Client: The target is the conjugal transfer protein TraD from Xanthomonadaceae.

Target sequence: MMTSLAKEQAKLLMAEKAEQRKQQREAAKARLKERSALFRSADAHRKIVLGGLTIAAGADDWDPAEIVGALLLVAEQLAQHPGKREHLRQKGIQHLEAREAERQAARS

Starting binder: SEDLERYFELLLAKLEREVDEMIEEHKGEVPEEAFAESLQEFMEYAAMMLSKPEARELLSQEEIQEIQHRLFLEFFRVYEERRQ

Structure prediction before any mutation:
Amino acid sequence: MMTSLAKEQAKLLMAEKAEQRKQQREAAKARLKERSALFRSADAHRKIVLGGLTIAAGADDWDPAEIVGALLLVAEQLAQHPGKREHLRQKGIQHLEAREAERQAARS
Amino acid sequence: SEDLERYFELLLAKLEREVDEMIEEHKGEVPEEAFAESLQEFMEYAAMMLSKPEARELLSQEEIQEIQHRLFLEFFRVYEERRQ
């Protein structure tokens, strides 16, 4: 009677530990899979930044060919007049600063 | 470089505030769409700051890319750390 009960308790403890190890392995596997997917997107940050800048410029609802065409046109101008690059940058910074100010104001 | 680390730390402080606000707004668990939006807004801010003349005088293009890459990874790391 006592020996039979002790054997049954040992089986239950072993089963509980096995289930805990399985759950821990599944949790670790899920975290590794999620982390690996994020890190495997080696150019993901570039795509997110570029897409966000397109949205910030108000061009996210343009035809995709128009977005590419506009960039090609500007690139041709910059190749012929390199000094315009600084003006382009200043214009972009001014716009992005205004967007940040609007976001901060909306939080109040 | 010393300038690289200074700019990284400045932007990391902003990053941490943005992550805390994102978590608080969504009561700890952030939907994928909201997470992507917050990440995009922060990376837009970082790009703006790193495009300013003072940053361009001190940082090479390669250093700017490294800061942006590290900040991108830190956004996920800080989120995981703070949503606990």
């Amino acid at each position: 009677m006592m020996t039979s009960l002790a054997k049954e308790q040992a089986k239950l403890l072993m089963a509980e530990k096995a289930e805990q190890r399985k759950q821990q392995r599944e949790a670790a596997k899920a975290r590794l899979k999620e982390r690996s997917a994020l890190f495997r997107s080696a150019d993901a940050h570039r795509k997110i930044v570029l897409g966000g800048l397109t949205i910030a410029a108000g061009a996210d609802d343009w035809d995709p060919a128009e977005i590419v065409g506009a960039l090609l046109l500007v690139a041709e101008q910059l190749a012929q007049h390199p000094g315009k690059r600084e003006h382009l940058r200043q214009k972009g910074i001014q716009h992005l600063e205004a967007r940040e100010a609007e976001r901060q104001a909306a939080r109040s | 470089s010393e300038d690289l680390e200074r700019y990284f730390e400045l932007l990391l402080a902003k990053l941490e505030r943005e992550v805390d606000e994102m978590i608080e707004e969504h009561k700890g668990e952030v939907p994928e769409e909201a997470f992507a939006e917050s990440l995009q807004e922060f990376m837009e801010y970082a790009a703006m700051m790193l495009s300013k003349p003072e940053a361009r005088e001190l940082l090479s293009q390669e250093e700017i890319q490294e800061i942006q890459h590290r900040l991108f990874l830190e956004f996920f790391r800080v989120y995981e750390e703070r949503r606990q």

Consultant: All structures here are predicted, and every verdict on binding comes from a computed assessment of their interfaces, not from measurement.

Client: What does Arg56→Lys do to the binder?

Consultant: It ties with the starting design, our initial template, in silico. Arg56, in the binder's third helix, rests against the target's Arg89 despite their like charges. Lysine keeps no steady contact, so perhaps lost packing and eased repulsion cancel.

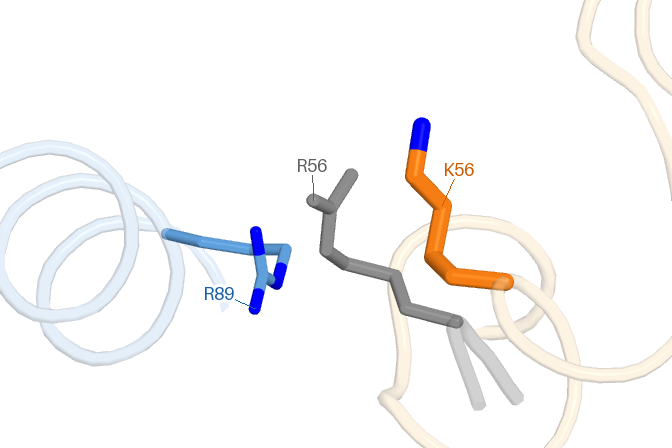
Arg56→Lys near target Arg89, with the old side chain gray, the new one orange and target residues blue. Throughout, dashed lines are the polar contacts of just the one model drawn; the discussion ignores those that don't recur across predictions.

Client: And Gln65→Gly?

Consultant: The computed result is about the same. Gln65, in the fourth helix, only grazes the target's His45 and Arg46, so glycine gives up little. Elsewhere, binder Leu73 picks up target Arg40, without a net benefit.

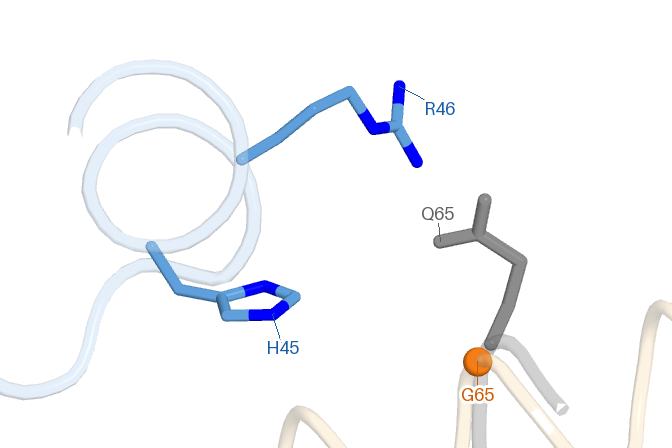
Gln65→Gly with target His45 and Arg46.

Client: How does Pro53→Arg fare?

Consultant: It draws level with the template in silico. Neither residue at this third-helix position holds a steady contact with the target, which probably explains why the added charge goes unnoticed.

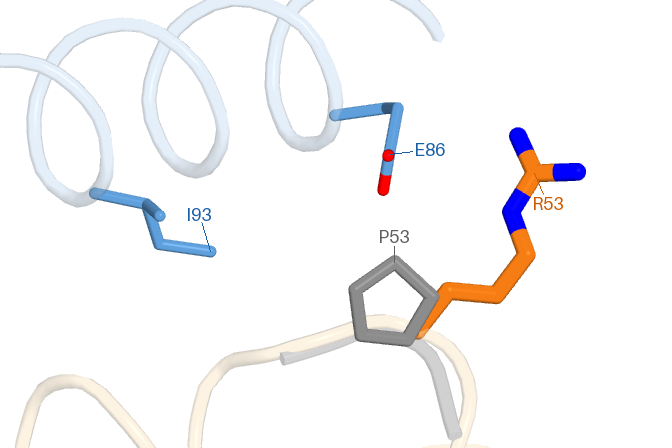
Pro53→Arg with target Glu86 and Ile93.

Client: What about Phe76→Tyr?

Consultant: The prediction hardly moves. In the fourth helix, tyrosine settles against the target's Phe39, where phenylalanine had no steady partner. Aromatic rings pair readily, but this pairing brings no advantage.

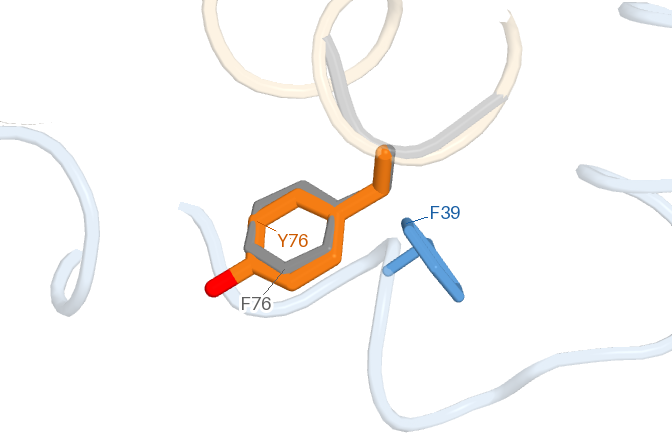
Phe76→Tyr with target Phe39, the old binder overlaid on the new pose.

Client: What happens with Arg56→Met?

Consultant: This variant matches the template in silico. Methionine removes the like-charge pairing with target Arg89 but only brushes that residue. Taken with the lysine result, this suggests the charge at binder position 56 matters little.

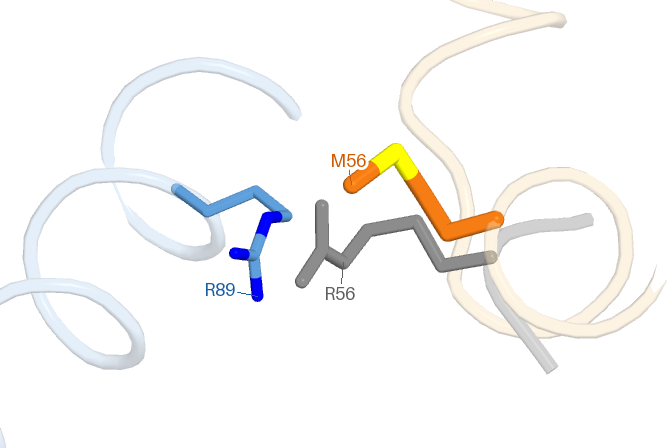
Arg56→Met with target Arg89.

Client: And Gln40→Met + Glu41→Asp?

Consultant: The pair outperforms the template in silico and becomes the new one. Both sit in the second helix. Gln40 lay against the target's Gly52, whereas methionine meets Ile48, a suitably hydrophobic partner. Asp41 keeps glutamate's packing against target Arg103 and adds a salt bridge to it. Either could help, but they arrive together, so neither can take the credit.

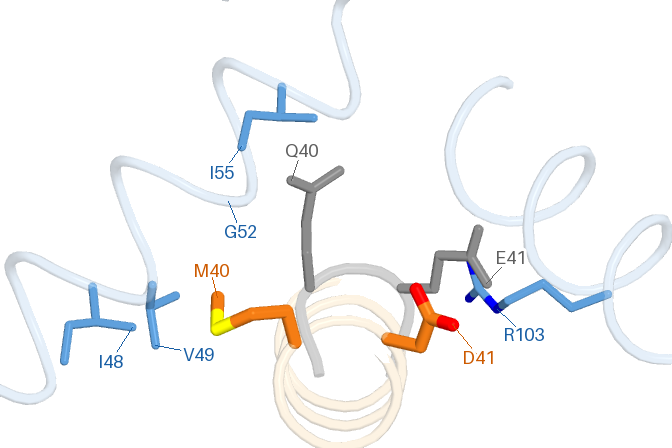
Gln40→Met + Glu41→Asp with target Ile48, Val49, Gly52, Ile55 and Arg103.

Client: How does Lys52→Tyr compare?

Consultant: It comes out even in silico. This loop residue, just after the second helix, leans on target Ile93 in both versions, and a hydrogen bond to target Glu97 replaces the salt bridge. Binder Glu18 also leaves the like-charged target Glu100. Tyrosine seems to cover both of lysine's roles, so the template keeps lysine.

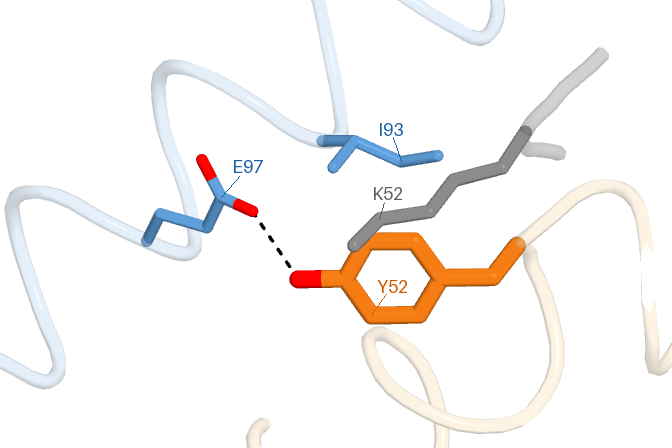
Lys52→Tyr with target Ile93 and Glu97.

Client: What comes of Glu44→Tyr?

Consultant: It underperforms by a wide margin in silico. Glu44, in the second helix, nestles against the target's Leu96 and Arg99 and forms salt bridges with Arg99 and Arg103. With tyrosine, the binder cannot be placed reliably, so its new contacts are unknown. A bulky, neutral ring is presumably a poor substitute for an acid between arginines.

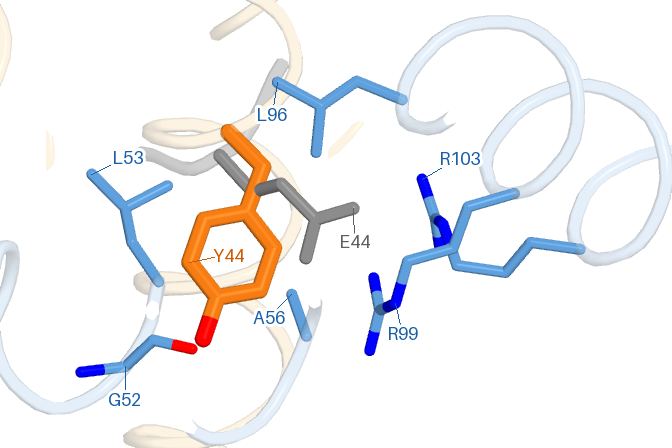
Glu44→Tyr with target Gly52, Leu53, Ala56, Leu96, Arg99 and Arg103.

Client: And His69→Tyr + Phe76→His?

Consultant: Together they leave the computed standing unchanged. In the fourth helix, Tyr69 retains histidine's contact with target His45 and adds Ala42. Phe76 lies against the target's Ser36 and Phe39 in this template, and histidine lets go of both. A gain may offset a loss, though this variant cannot separate them.

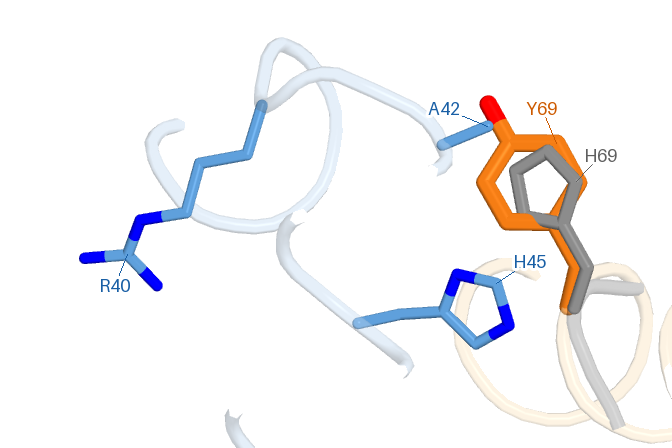
His69→Tyr with target Arg40, Ala42 and His45.

Client: What does Glu21→Tyr give?

Consultant: A variant that outperforms the template in silico and takes its place. In the first helix, a salt bridge to target Arg107 gives way to tyrosine resting against that arginine, whose flat, charged group suits an aromatic ring. The pose also shifts, and binder Lys14 no longer sits near the like-charged Arg107, so the benefit may extend beyond the ring itself.

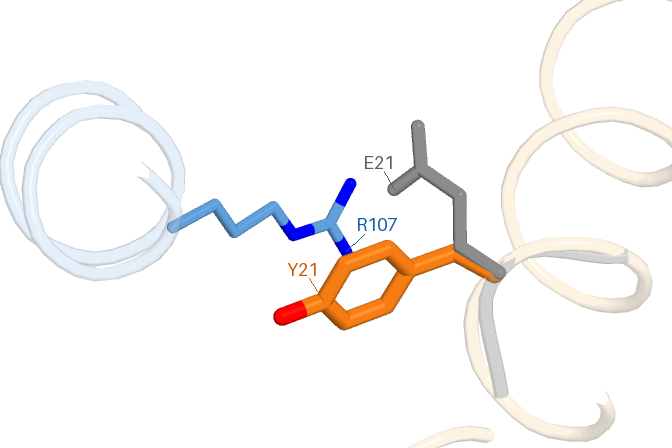
Glu21→Tyr with target Arg107, the old binder overlaid on the new pose.

Client: How about Phe72→Ser?

Consultant: Serine outperforms phenylalanine in silico and is carried forward. The fourth-helix ring lay against the target's His45 and Ile48; serine hydrogen-bonds to His45 and touches Phe39. The binder repositions, and its Glu32 gains a salt bridge to target Arg31, plus packing and a backbone hydrogen bond with Arg35, while its Met43 loosens from target Val49. The smaller side chain may allow a seating that the ring obstructed.

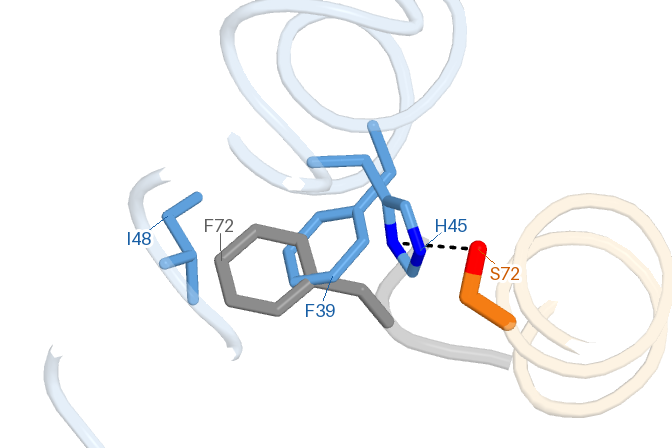
Phe72→Ser with target Phe39, His45 and Ile48.

Client: And Phe35→Met?

Consultant: In silico, it underperforms the template. Phe35, in the second helix, presses against the target's Leu32, while methionine finds no steady partner. Binder Tyr79 also loses that leucine, and binder His69 loses target His45. The rigid ring probably supports a hydrophobic cluster that a flexible chain cannot hold together.

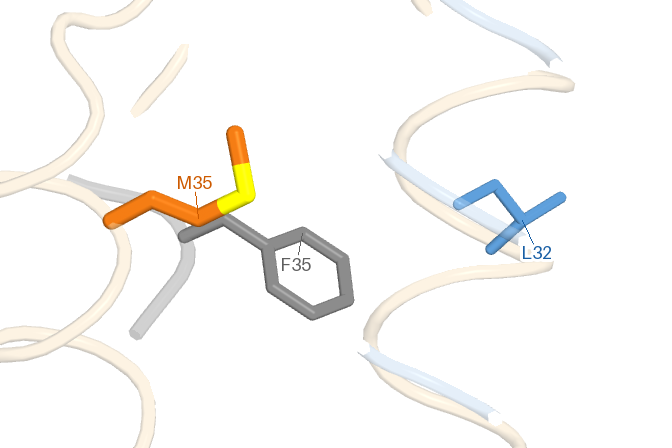
Phe35→Met with target Leu32.

Client: Where does Glu32→Pro land?

Consultant: Far behind, underperforming heavily in silico. Glu32, early in the second helix, lies against the target's Arg31 and Arg35, with salt bridges to both and a backbone hydrogen bond to Arg35. Proline keeps none of this, having neither a charge nor a backbone NH. Binder His69 also loses its hold on target Phe39, Arg40 and His45, although binder Arg56 gains contact with target Arg89. The acid appears to anchor this end of the interface.

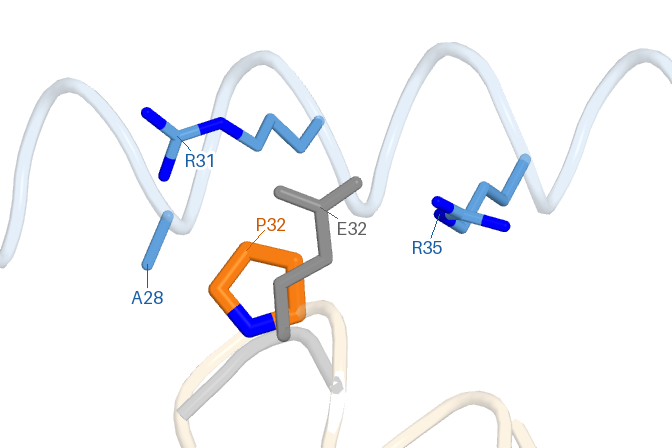
Glu32→Pro with target Ala28, Arg31 and Arg35.

Client: What does His69→Tyr do alone?

Consultant: It is on a par with the template in silico. His69 now hydrogen-bonds to the backbone of the target's Phe39 and Arg40 and touches Ala42 and His45. Tyrosine drops the Phe39 bond, keeps the rest and adds packing against Arg40. Either polar ring seems adequate, and histidine stays.

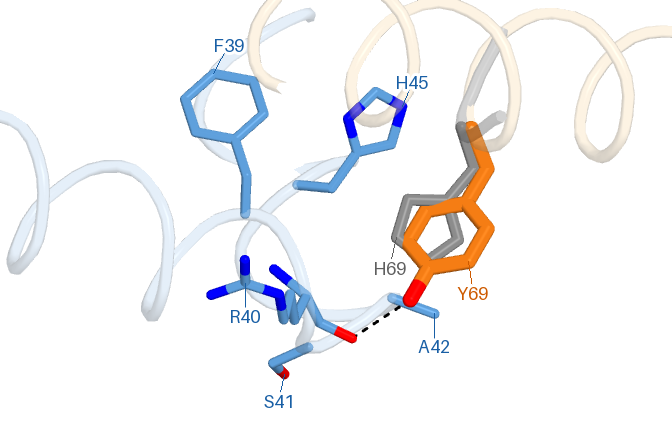
His69→Tyr with target Phe39, Arg40, Ser41, Ala42 and His45.

Client: And Met43→Tyr?

Consultant: That variant underperforms in silico. Met43, in the second helix, only skims the target's His45 and Val49, while tyrosine engages both, along with Phe39. However, binder His69 loses its backbone hydrogen bonds to target Phe39 and Arg40 and its contact with His45. The large ring may win its own contacts by displacing useful ones nearby.

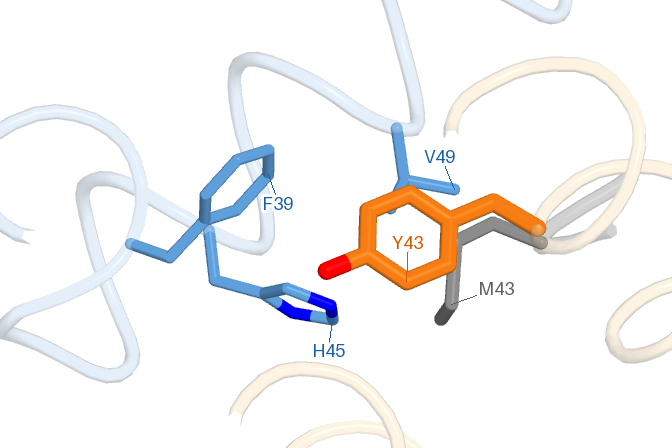
Met43→Tyr with target Phe39, His45 and Val49.

Client: What about Met43→Ile?

Consultant: Isoleucine outperforms methionine in silico, giving a new template. It turns the glancing contact with target Val49 into steady packing, and binder Ser72 gains packing against target His45. Binder Glu32 does give up its packing and backbone hydrogen bond with target Arg35. A compact, branched hydrophobe seems to fill this space without the disruption tyrosine brings.

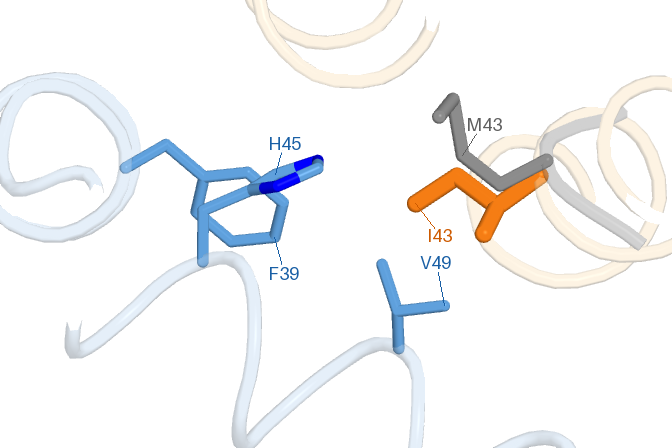
Met43→Ile with target Phe39, His45 and Val49.

Client: How does Glu29→Phe turn out?

Consultant: No real difference emerges in silico. In the loop before the second helix, glutamate scarcely reaches target Arg25, whereas phenylalanine lies against Arg25 and Ala28. The contacts do not explain why this extra packing earns nothing.

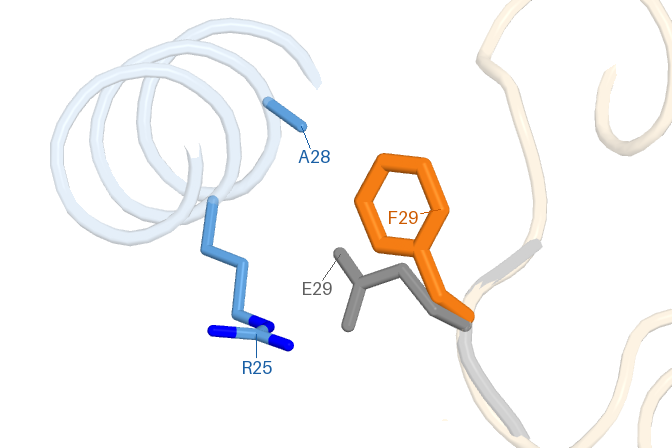
Glu29→Phe with target Arg25 and Ala28.

Client: And Phe76→Val?

Consultant: Valine underperforms the template in silico. Phe76 now spans the target's Leu32, Arg35, Ser36 and Phe39, but valine reaches only Leu32 and Arg35. Binder Glu32 loses target Arg31, and binder Phe35 loses target Leu32. New contacts from binder Met40, Glu44 and Glu80 to target Gly52, Ala56 and Arg31, respectively, do not compensate. This pose probably needs a ring's reach, although the earlier one tolerated histidine, alongside Tyr69, with no steady contact here.

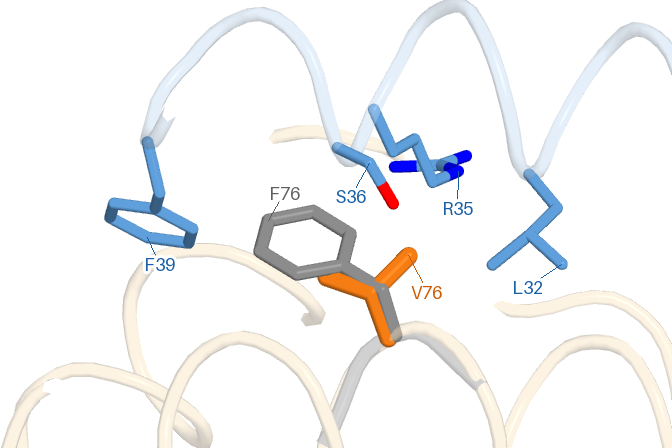
Phe76→Val with target Leu32, Arg35, Ser36 and Phe39, the old binder overlaid on the new pose.

Client: What does Leu73→Ile change?

Consultant: Little, as the two are neck and neck in silico. Leu73, in the fourth helix, touches the target's Phe39 and Arg40, and isoleucine keeps only Arg40. Binder Glu32 also loses its salt bridge to target Arg35. These losses appear tolerable, but the template retains leucine.

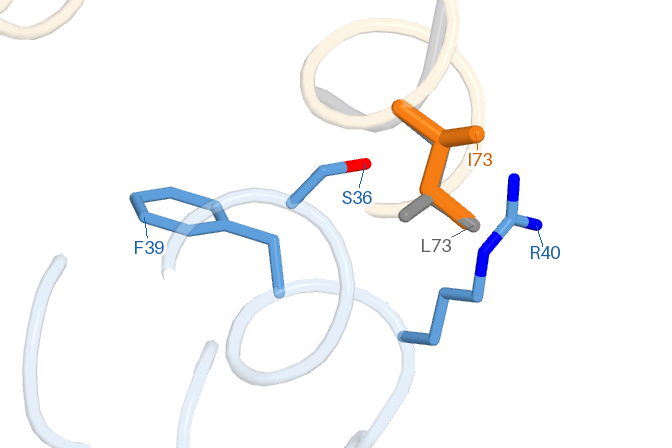
Leu73→Ile with target Ser36, Phe39 and Arg40.

Client: Which design is best overall?

Consultant: The one carrying Glu21→Tyr + Gln40→Met + Glu41→Asp + Met43→Ile + Phe72→Ser. It far outperforms the starting design in silico, and its interface is predicted with confidence.

Final binder: SEDLERYFELLLAKLEREVDYMIEEHKGEVPEEAFAESLMDFIEYAAMMLSKPEARELLSQEEIQEIQHRLSLEFFRVYEERRQ

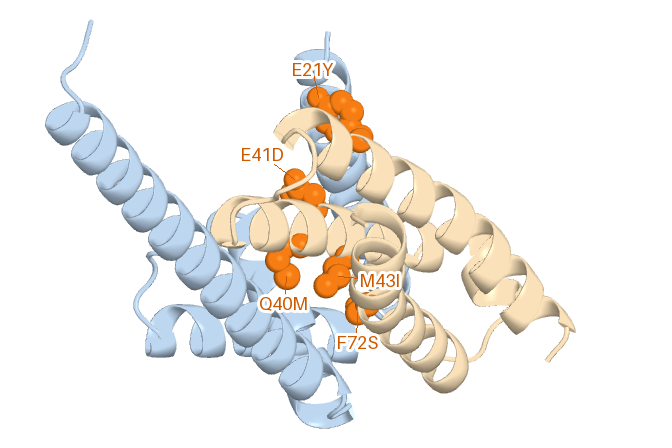
The final complex, with the target pale blue, the binder pale orange and side chains that differ from the start as orange spheres.

Client: So what does this target want from a binder?

Consultant: The predictions favor acids facing its arginines: binder Glu44 at Arg99 and Arg103, and binder Glu32 at Arg31 and Arg35. Asp41 joins them, though its own contribution is unresolved. At target Arg107, they prefer tyrosine over glutamate in binder position 21.

They also favor hydrophobic side chains of the proper size: binder Phe35 against target Leu32, Phe76 across the stretch from Leu32 to Phe39, and Ile43 against Val49. Binder Met40 covers target Ile48, and Met48 covers Ile93 and Leu96, but neither is varied alone. Around target His45, the preference is for a small, polar serine at binder position 72 and a hydrogen-bonding ring at 69.

The replacements to avoid, by these predictions, are tyrosine at binder position 43 or 44, proline at 32, methionine at 35 and valine at 76. Those examined at 29, 52, 53, 56, 65 and 73 make little difference. Extra contact alone is no guarantee of better predicted binding, especially when it unseats neighboring interactions.